# Nanobody replacements against a Haloferax cupin domain-containing protein

Target: MSYTKANYREVDELGGGLHFMRDVLETERLGFTVLECDPNWTGKAHDHAEEDHEEVYFLVSGDATLVVEGEKIPLETGDAVRVSPEDTRQFRNGDTESFVVVAGSP

Starting nanobody (numbered sequentially, as is the target): QVQLVESGGGLVQPGGSLRLSCVDSRSISPNVIGNWYRQAPGKERELVAALYDESNITYADSVKGRFTISRDNAKNTVYLQMRDLKPEDTAVYYCNLYDLRHHEAGPWGQGTQVTVSS

Structure prediction before any mutation:
């Protein structure tokens, strides 16, 4: 039996809220990121076409907008959005703190 | 092969300034977060600054207001401008590029020594 356990609070915060957990968890087939967003935080617009990674954004709490190929998708607590690898996405937090999980594969 | 070269360290008096440079053999692209870490003798390596983009920068509390991280993509360089240096800033400083594509840190460079001594 083999497992790896880590707390996202032990992972260095990058970019004003990003906790990239792949390294500490030693995952080989999954990306797993916890994002603690300050009010009005805005991520980079980006895609994963070269990596061919499918991603899901899950809003654990708060409110935000996910912009996908220019379309603004409002998010409320409990919403999940799958984004295809080739689509450009940008996360835009609202006026309060939000907690987001982003998972991707391969 | 990715090769990271840190430079710009040295001996400086308290209150002085240094500018560290991190040069990568590949382009500094929007798919990486440029980071500076430091490690003092007998201590664990700690994050000093992380540059996600111009609007999203993380600084350690101990350096806020004194250090500035930036990059020049035309020169494939990430900089750490250090001002008002204090003895507690003495450490080996490491640049590291975090790979957003795979959500993992890249390889470590050899580091550059900063010594703040009166």
């Amino acid at each position: 039996m083999s497992y790896t356990k880590a707390n996202y609070r032990e992972v260095d915060e990058l970019g004003g809220g990003l906790h990239f957990m792949r390294d500490v968890l030693e995952t080989e087939r999954l990306g797993f990121t916890v994002l603690e967003c300050d009010p009005n935080w805005t991520g980079k617009a980006h895609d994963h076409a070269e990596e061919d990674h499918e991603e899901v954004y899950f809003l654990v709490s708060g409110d935000a907008t996910l912009v996908v190929e220019g379309e603004k998708i409002p998010l409320e607590t409990g919403d999940a959005v799958r984004v295809s690898p080739e689509d450009t996405r940008q996360f835009r937090n609202g006026d309060t703190e939000s907690f987001v999980v982003v998972a991707g594969s391969p | 092969q990715v090769q990271l070269v840190e430079s710009g360290g040295g001996l400086v008096q308290p209150g002085g300034s240094l500018r560290l440079s991190c040069v990568d053999s590949r382009s500094i692209s929007p798919n990486v977060i440029g980071n500076w870490y430091r490690q003092a003798p007998g201590k664990e390596r700690e994050l000093v600054a992380a540059l996600y983009d111009e609007s999203n920068i993380t600084y350690a509390d101990s350096v806020k207001g004194r250090f500035t991280i930036s990059r020049d993509n035309a020169k494939n360089t990430v900089y750490l401008q250090m001002r008002d240096l204090k003895p507690e800033d003495t450490a080996v400083y490491y640049c590291n590029l975090y790979d957003l594509r795979h959500h993992e840190a890249g390889p470590w460079g050899q580091g550059t020594q900063v010594t703040v001594s009166s």

All structures and binding effects described here come from computation rather than measurement.

## CDR2 and CDR3 at the target's loops and F20

The Y52->H/Y98->R variant, modelled with the target, is seemingly a weaker binder than the starting design, which remains the reference. In CDR2, Y52 lies against target G15, L18, W41, G43 and K44 and hydrogen-bonds to K44; in CDR3, Y98 covers target L14 and F20. The variant has no reliable placement, although a charged arginine plausibly suits that hydrophobic pair poorly.

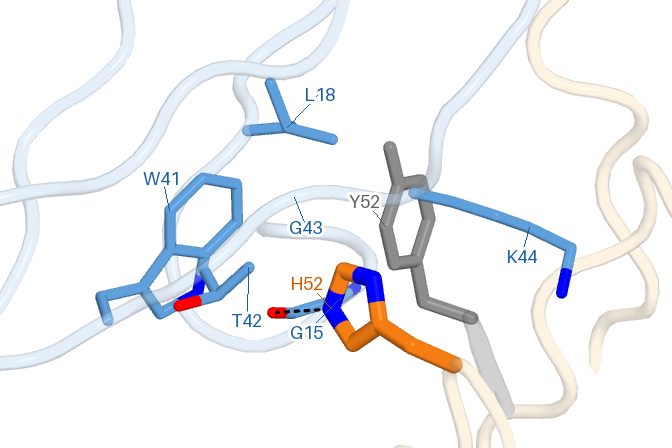
Y52->H near target G15, W41 and K44, with the old side chain gray, the new one orange and target residues blue. In every panel, a dashed line is a polar contact in that particular model; the discussion ignores those that don't recur across predictions.

Carrying T58->K/A105->P, the nanobody is predicted to be a weaker binder, and the reference stands. T58 in CDR2 hydrogen-bonds to the target backbone at G15 and G16, and the backbone of A105 in CDR3 bonds to target D23. Proline lacks an amide hydrogen to donate, but without a dependable model neither replacement can be singled out.

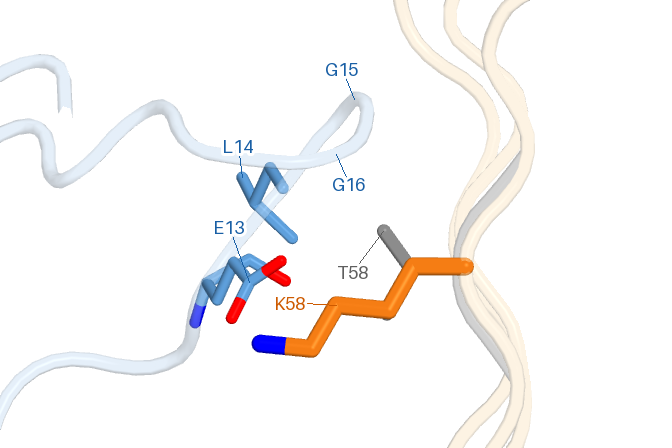
T58->K, overlaid on the reference pose, near target E13, L14, G15 and G16.

Engineered into CDR3, H103->L is predicted to tighten binding and is carried forward. Histidine rests on target F20 and hydrogen-bonds to T33, whereas leucine only grazes target F20, R22, G31, H53 and E55. A nonpolar side chain may be easier to bury beside F20, but the contacts themselves do not explain the gain.

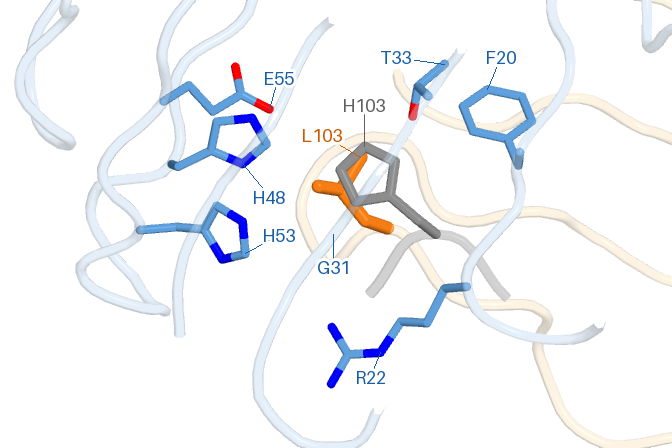
H103->L among target F20, R22, T33, H53 and E55.

## Around target K44, H46 and the L14–F20 patch

The N31->Y/Y52->L variant appears in the model to be a far stronger binder and becomes the reference. In CDR1, N31 merely brushes target A45 and H46, while tyrosine settles against H46. L52 gives up target L18 and one hydrogen bond, but keeps the other packing and its own backbone bond to K44. Nanobody N35 and Y37 gain hydrogen bonds to the target backbone at G15 and E13. The pair may allow closer seating, though their contributions cannot be separated.

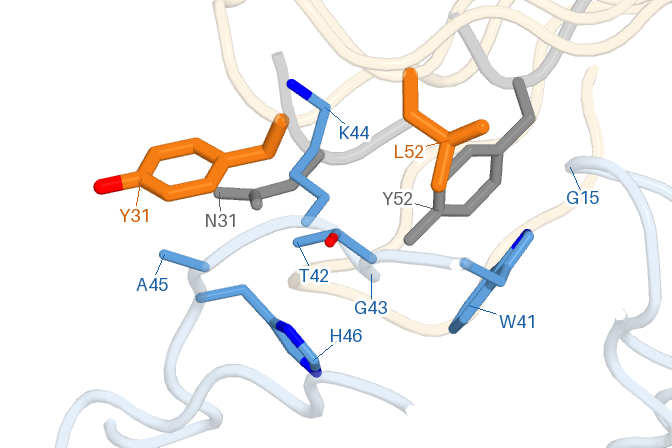
N31->Y/Y52->L beside target G15, W41, G43, K44 and H46.

With Y98->F, the nanobody is computed to be a stronger binder, and the replacement is retained. Both rings contact target L14 and F20. The only chemical difference is the hydroxyl, whose removal presumably avoids burying a polar group against hydrophobic side chains.

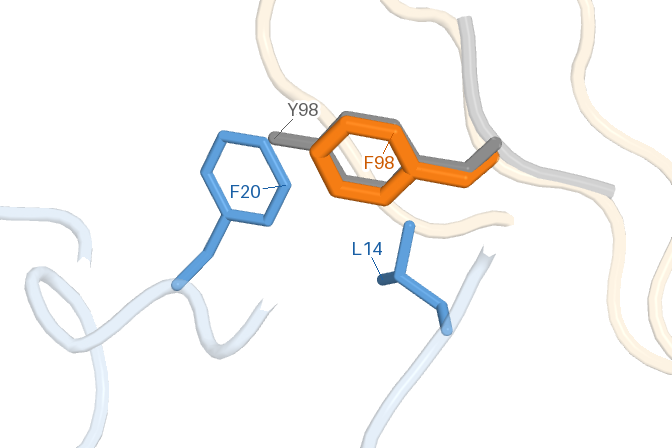
Y98->F beside target L14 and F20.

Introduced together, T58->K/L100->V are expected to strengthen binding, and both enter the reference. T58 by now only rests against target G16; the longer lysine also reaches W41. In CDR3, valine keeps leucine's contacts with target K44 and H46, and neighbouring R101 gains packing against target D47. K58 is thus tolerated here, despite its earlier showing alongside P105.

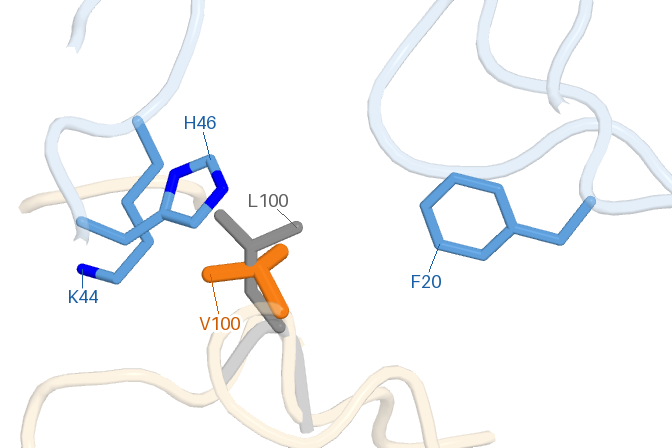
L100->V near target F20, K44 and H46.

The modelled L52->R/V100->G variant seems a much weaker binder and is set aside. R52 touches target G15 and W41 and bonds to the T42 backbone, but loses leucine's hold on G43 and K44. Glycine, lacking a side chain, scarcely reaches target H46. The nanobody shifts, and its N56 loses hydrogen bonds to the target backbone. Both replacements may loosen the grip around target K44.

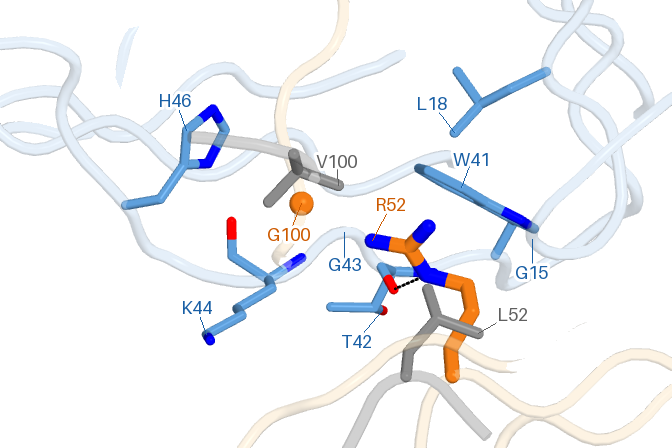
L52->R/V100->G near target G15, W41, T42, K44 and H46.

Bearing the reversion F98->Y, the nanobody is expected to bind far more weakly, so F98 stays. The ring still meets target L14 and F20, but nanobody L47, N56 and R101 lose contacts with target L14, G43 and D47, respectively. Tested in both directions, the hydroxyl appears unwelcome here.

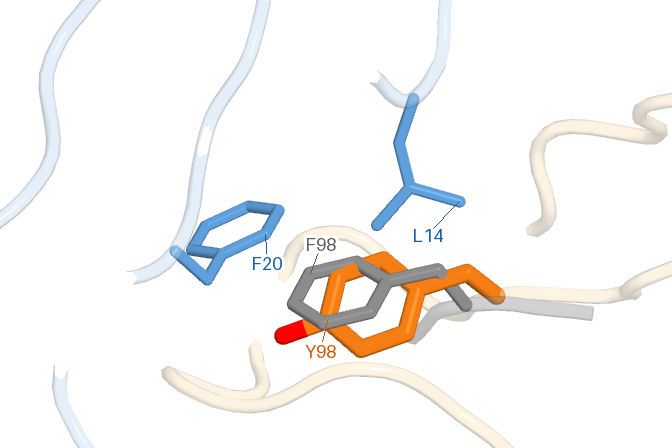
F98->Y beside target L14 and F20.

Placed in the reference, V100->K is predicted to loosen binding sharply and is not kept. Valine sits against target K44 and H46, while the variant cannot be positioned with confidence. A long, positive side chain beside the target's own lysine is a plausible cause.

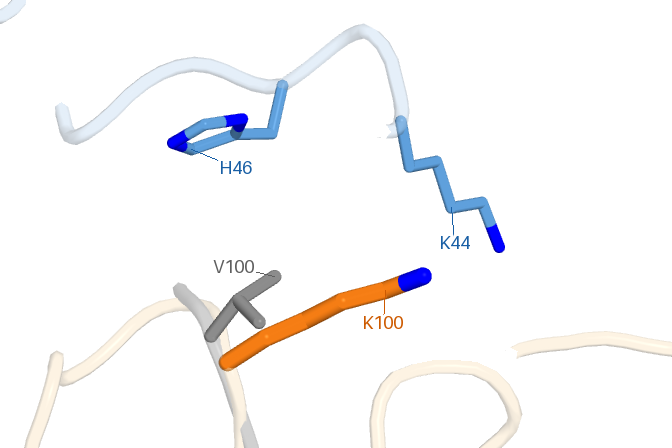
V100->K near target K44 and H46.

## CDR1 and CDR2 along the target's W41–K44 loop

The V32->D variant is, in the model, about as good a binder as the reference, which is unchanged. Both side chains at this CDR1 position make only glancing contact with target K44. Aspartate forms no salt bridge, suggesting that a complementary charge adds little at this distance.

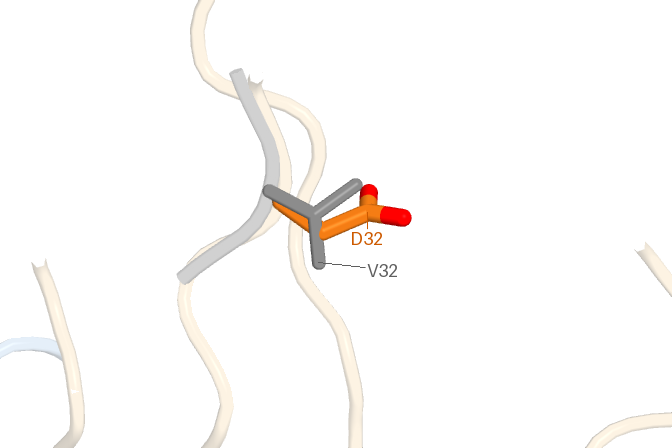
V32->D, with no target residue near enough to be drawn.

Carrying K58->R/F98->L, the design is predicted to be a much weaker binder and is dropped. R58 keeps target W41 and gains a salt bridge to D38, but leaves G16. L98 still meets target L14 and F20, while nanobody L52 and N56 lose contacts with the K44 loop. Leucine may fill the hydrophobic patch less well than a ring, but neither replacement is tested alone.

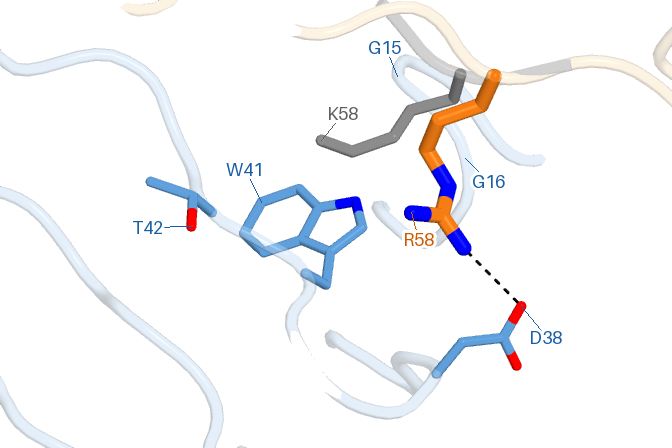
K58->R near target G16, D38 and W41.

Engineered into CDR2, D53->Q/N56->Q are computed to weaken binding greatly, leaving the reference in place. D53 forms a salt bridge with target K44, which neutral glutamine barely reaches. N56 hydrogen-bonds to the target backbone at T42 and G43, whereas the longer Q56 bonds only to T42. Lost charge pairing and a poorer fit could both contribute.

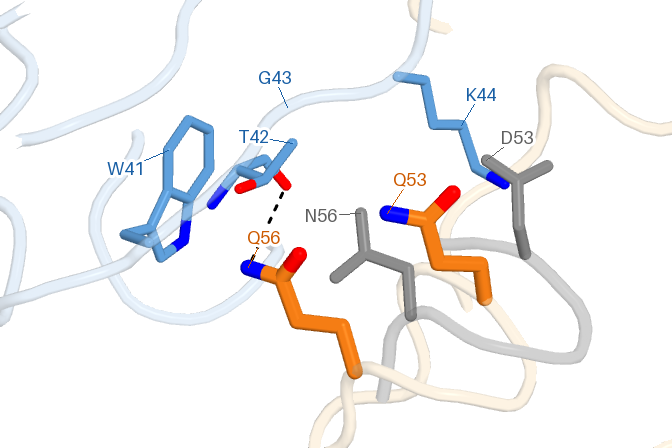
D53->Q/N56->Q along target W41, T42, G43 and K44.

The L52->F variant, as modelled, looks a far weaker binder and is not adopted. Phenylalanine keeps leucine's contacts with target G15, G43 and K44 and adds W41. However, nanobody L47, K58 and W108 lose target L14, G16 and D12, respectively. The larger ring may prop the nanobody away from that neighbouring loop.

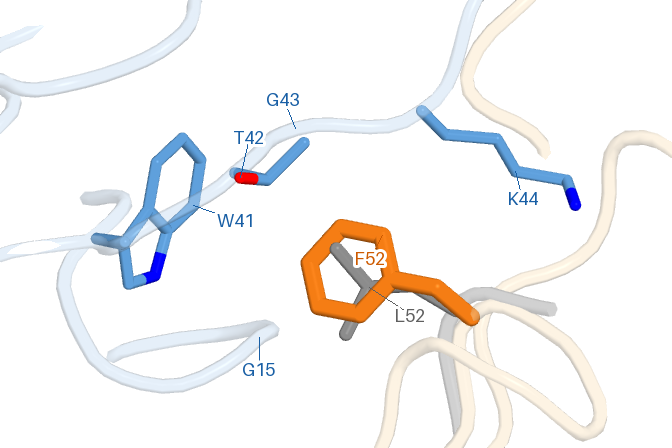
L52->F among target G15, W41, G43 and K44.

## The edges at target E50–E51 and G16–W41

With H102->Q in CDR3, predicted binding is much weaker, and histidine is retained. H102 hydrogen-bonds to target E50 and E51 and rests against E51; glutamine leaves both and just skims F20. Nanobody L47, L52 and N56 also lose contacts, suggesting a disturbance beyond the replaced residue.

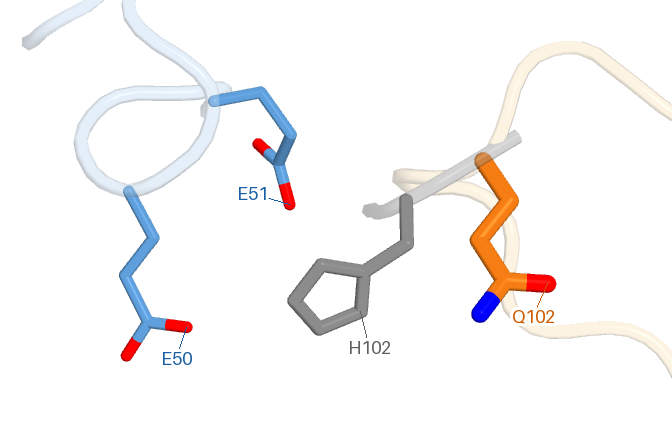
H102->Q near target E50 and E51.

Combined, V100->L/H102->T are predicted to preserve binding, and the reference is kept. Leucine contacts target K44 and H46 as valine does, while threonine loses histidine's hydrogen bonds and only brushes target E51. Those bonds therefore seem dispensable in this combination, so their loss alone may not explain the glutamine result.

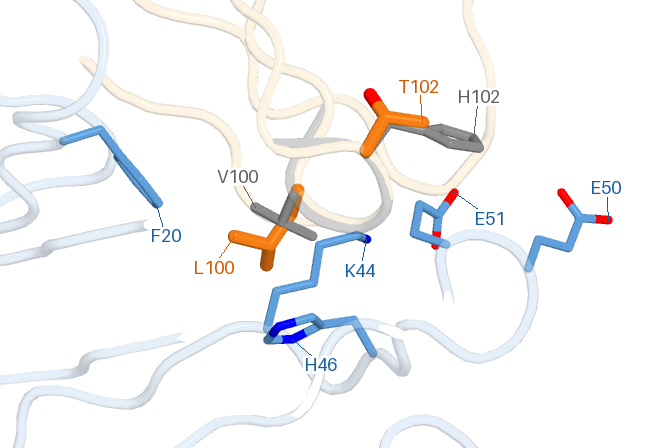
V100->L/H102->T near target K44, H46, E50 and E51.

The K58->Y variant is seemingly no different as a binder in the model, so K58 remains. Tyrosine keeps target G16 but loses W41, while nanobody Y37 and N56 gain packing against target D12 and T42. A positive charge appears unnecessary here.

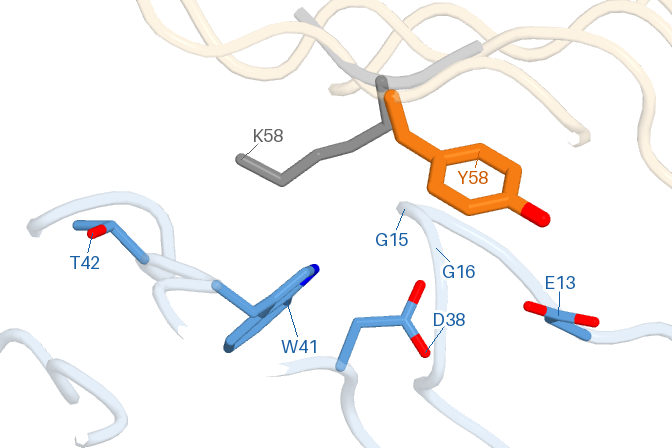
K58->Y near target G16, D38 and W41.

## The whole interface

The best design carries N31->Y/Y52->L/T58->K/Y98->F/L100->V/H103->L and is predicted to bind far more strongly than the starting nanobody, with a confidently modelled interface.

Final sequence: QVQLVESGGGLVQPGGSLRLSCVDSRSISPYVIGNWYRQAPGKERELVAALLDESNIKYADSVKGRFTISRDNAKNTVYLQMRDLKPEDTAVYYCNLFDVRHLEAGPWGQGTQVTVSS

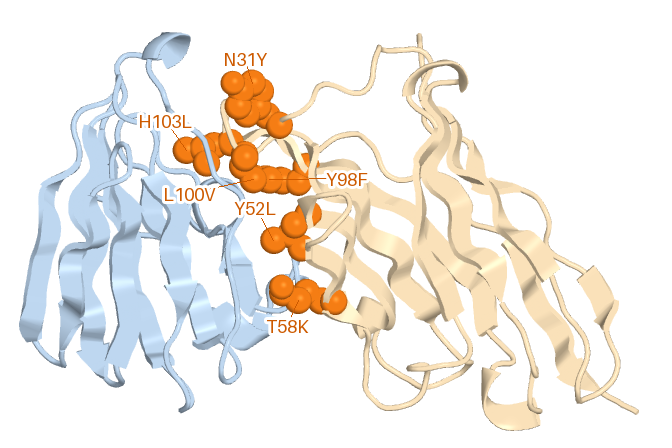
The final complex, with the target pale blue, the nanobody pale orange and side chains differing from the start as orange spheres.

The predictions favor nonpolar cover for target L14 and F20: phenylalanine at nanobody position 98, with leucine at 103 lying against target F20, H48 and H53. Around target K44 and H46, they favor leucine at 52, valine or leucine at 100 and, on paired evidence, tyrosine at 31.

Polar contacts surround this core. Nanobody D53 pairs with target K44, N56 bonds to the T42–G43 backbone, and N35 and Y37 bond to the backbone at G15 and E13. Nanobody R45 and R101 pair with target acids, although neither is varied. In the models, position 32 accepts valine or aspartate, 58 lysine or tyrosine, and 102 histidine or, alongside L100, threonine.

The predictions disfavor a hydroxyl on the ring at 98, phenylalanine at 52, lysine at 100 and glutamine at 102. An added local contact, as with F52 or R58, is no guarantee of improvement when contacts elsewhere slip away.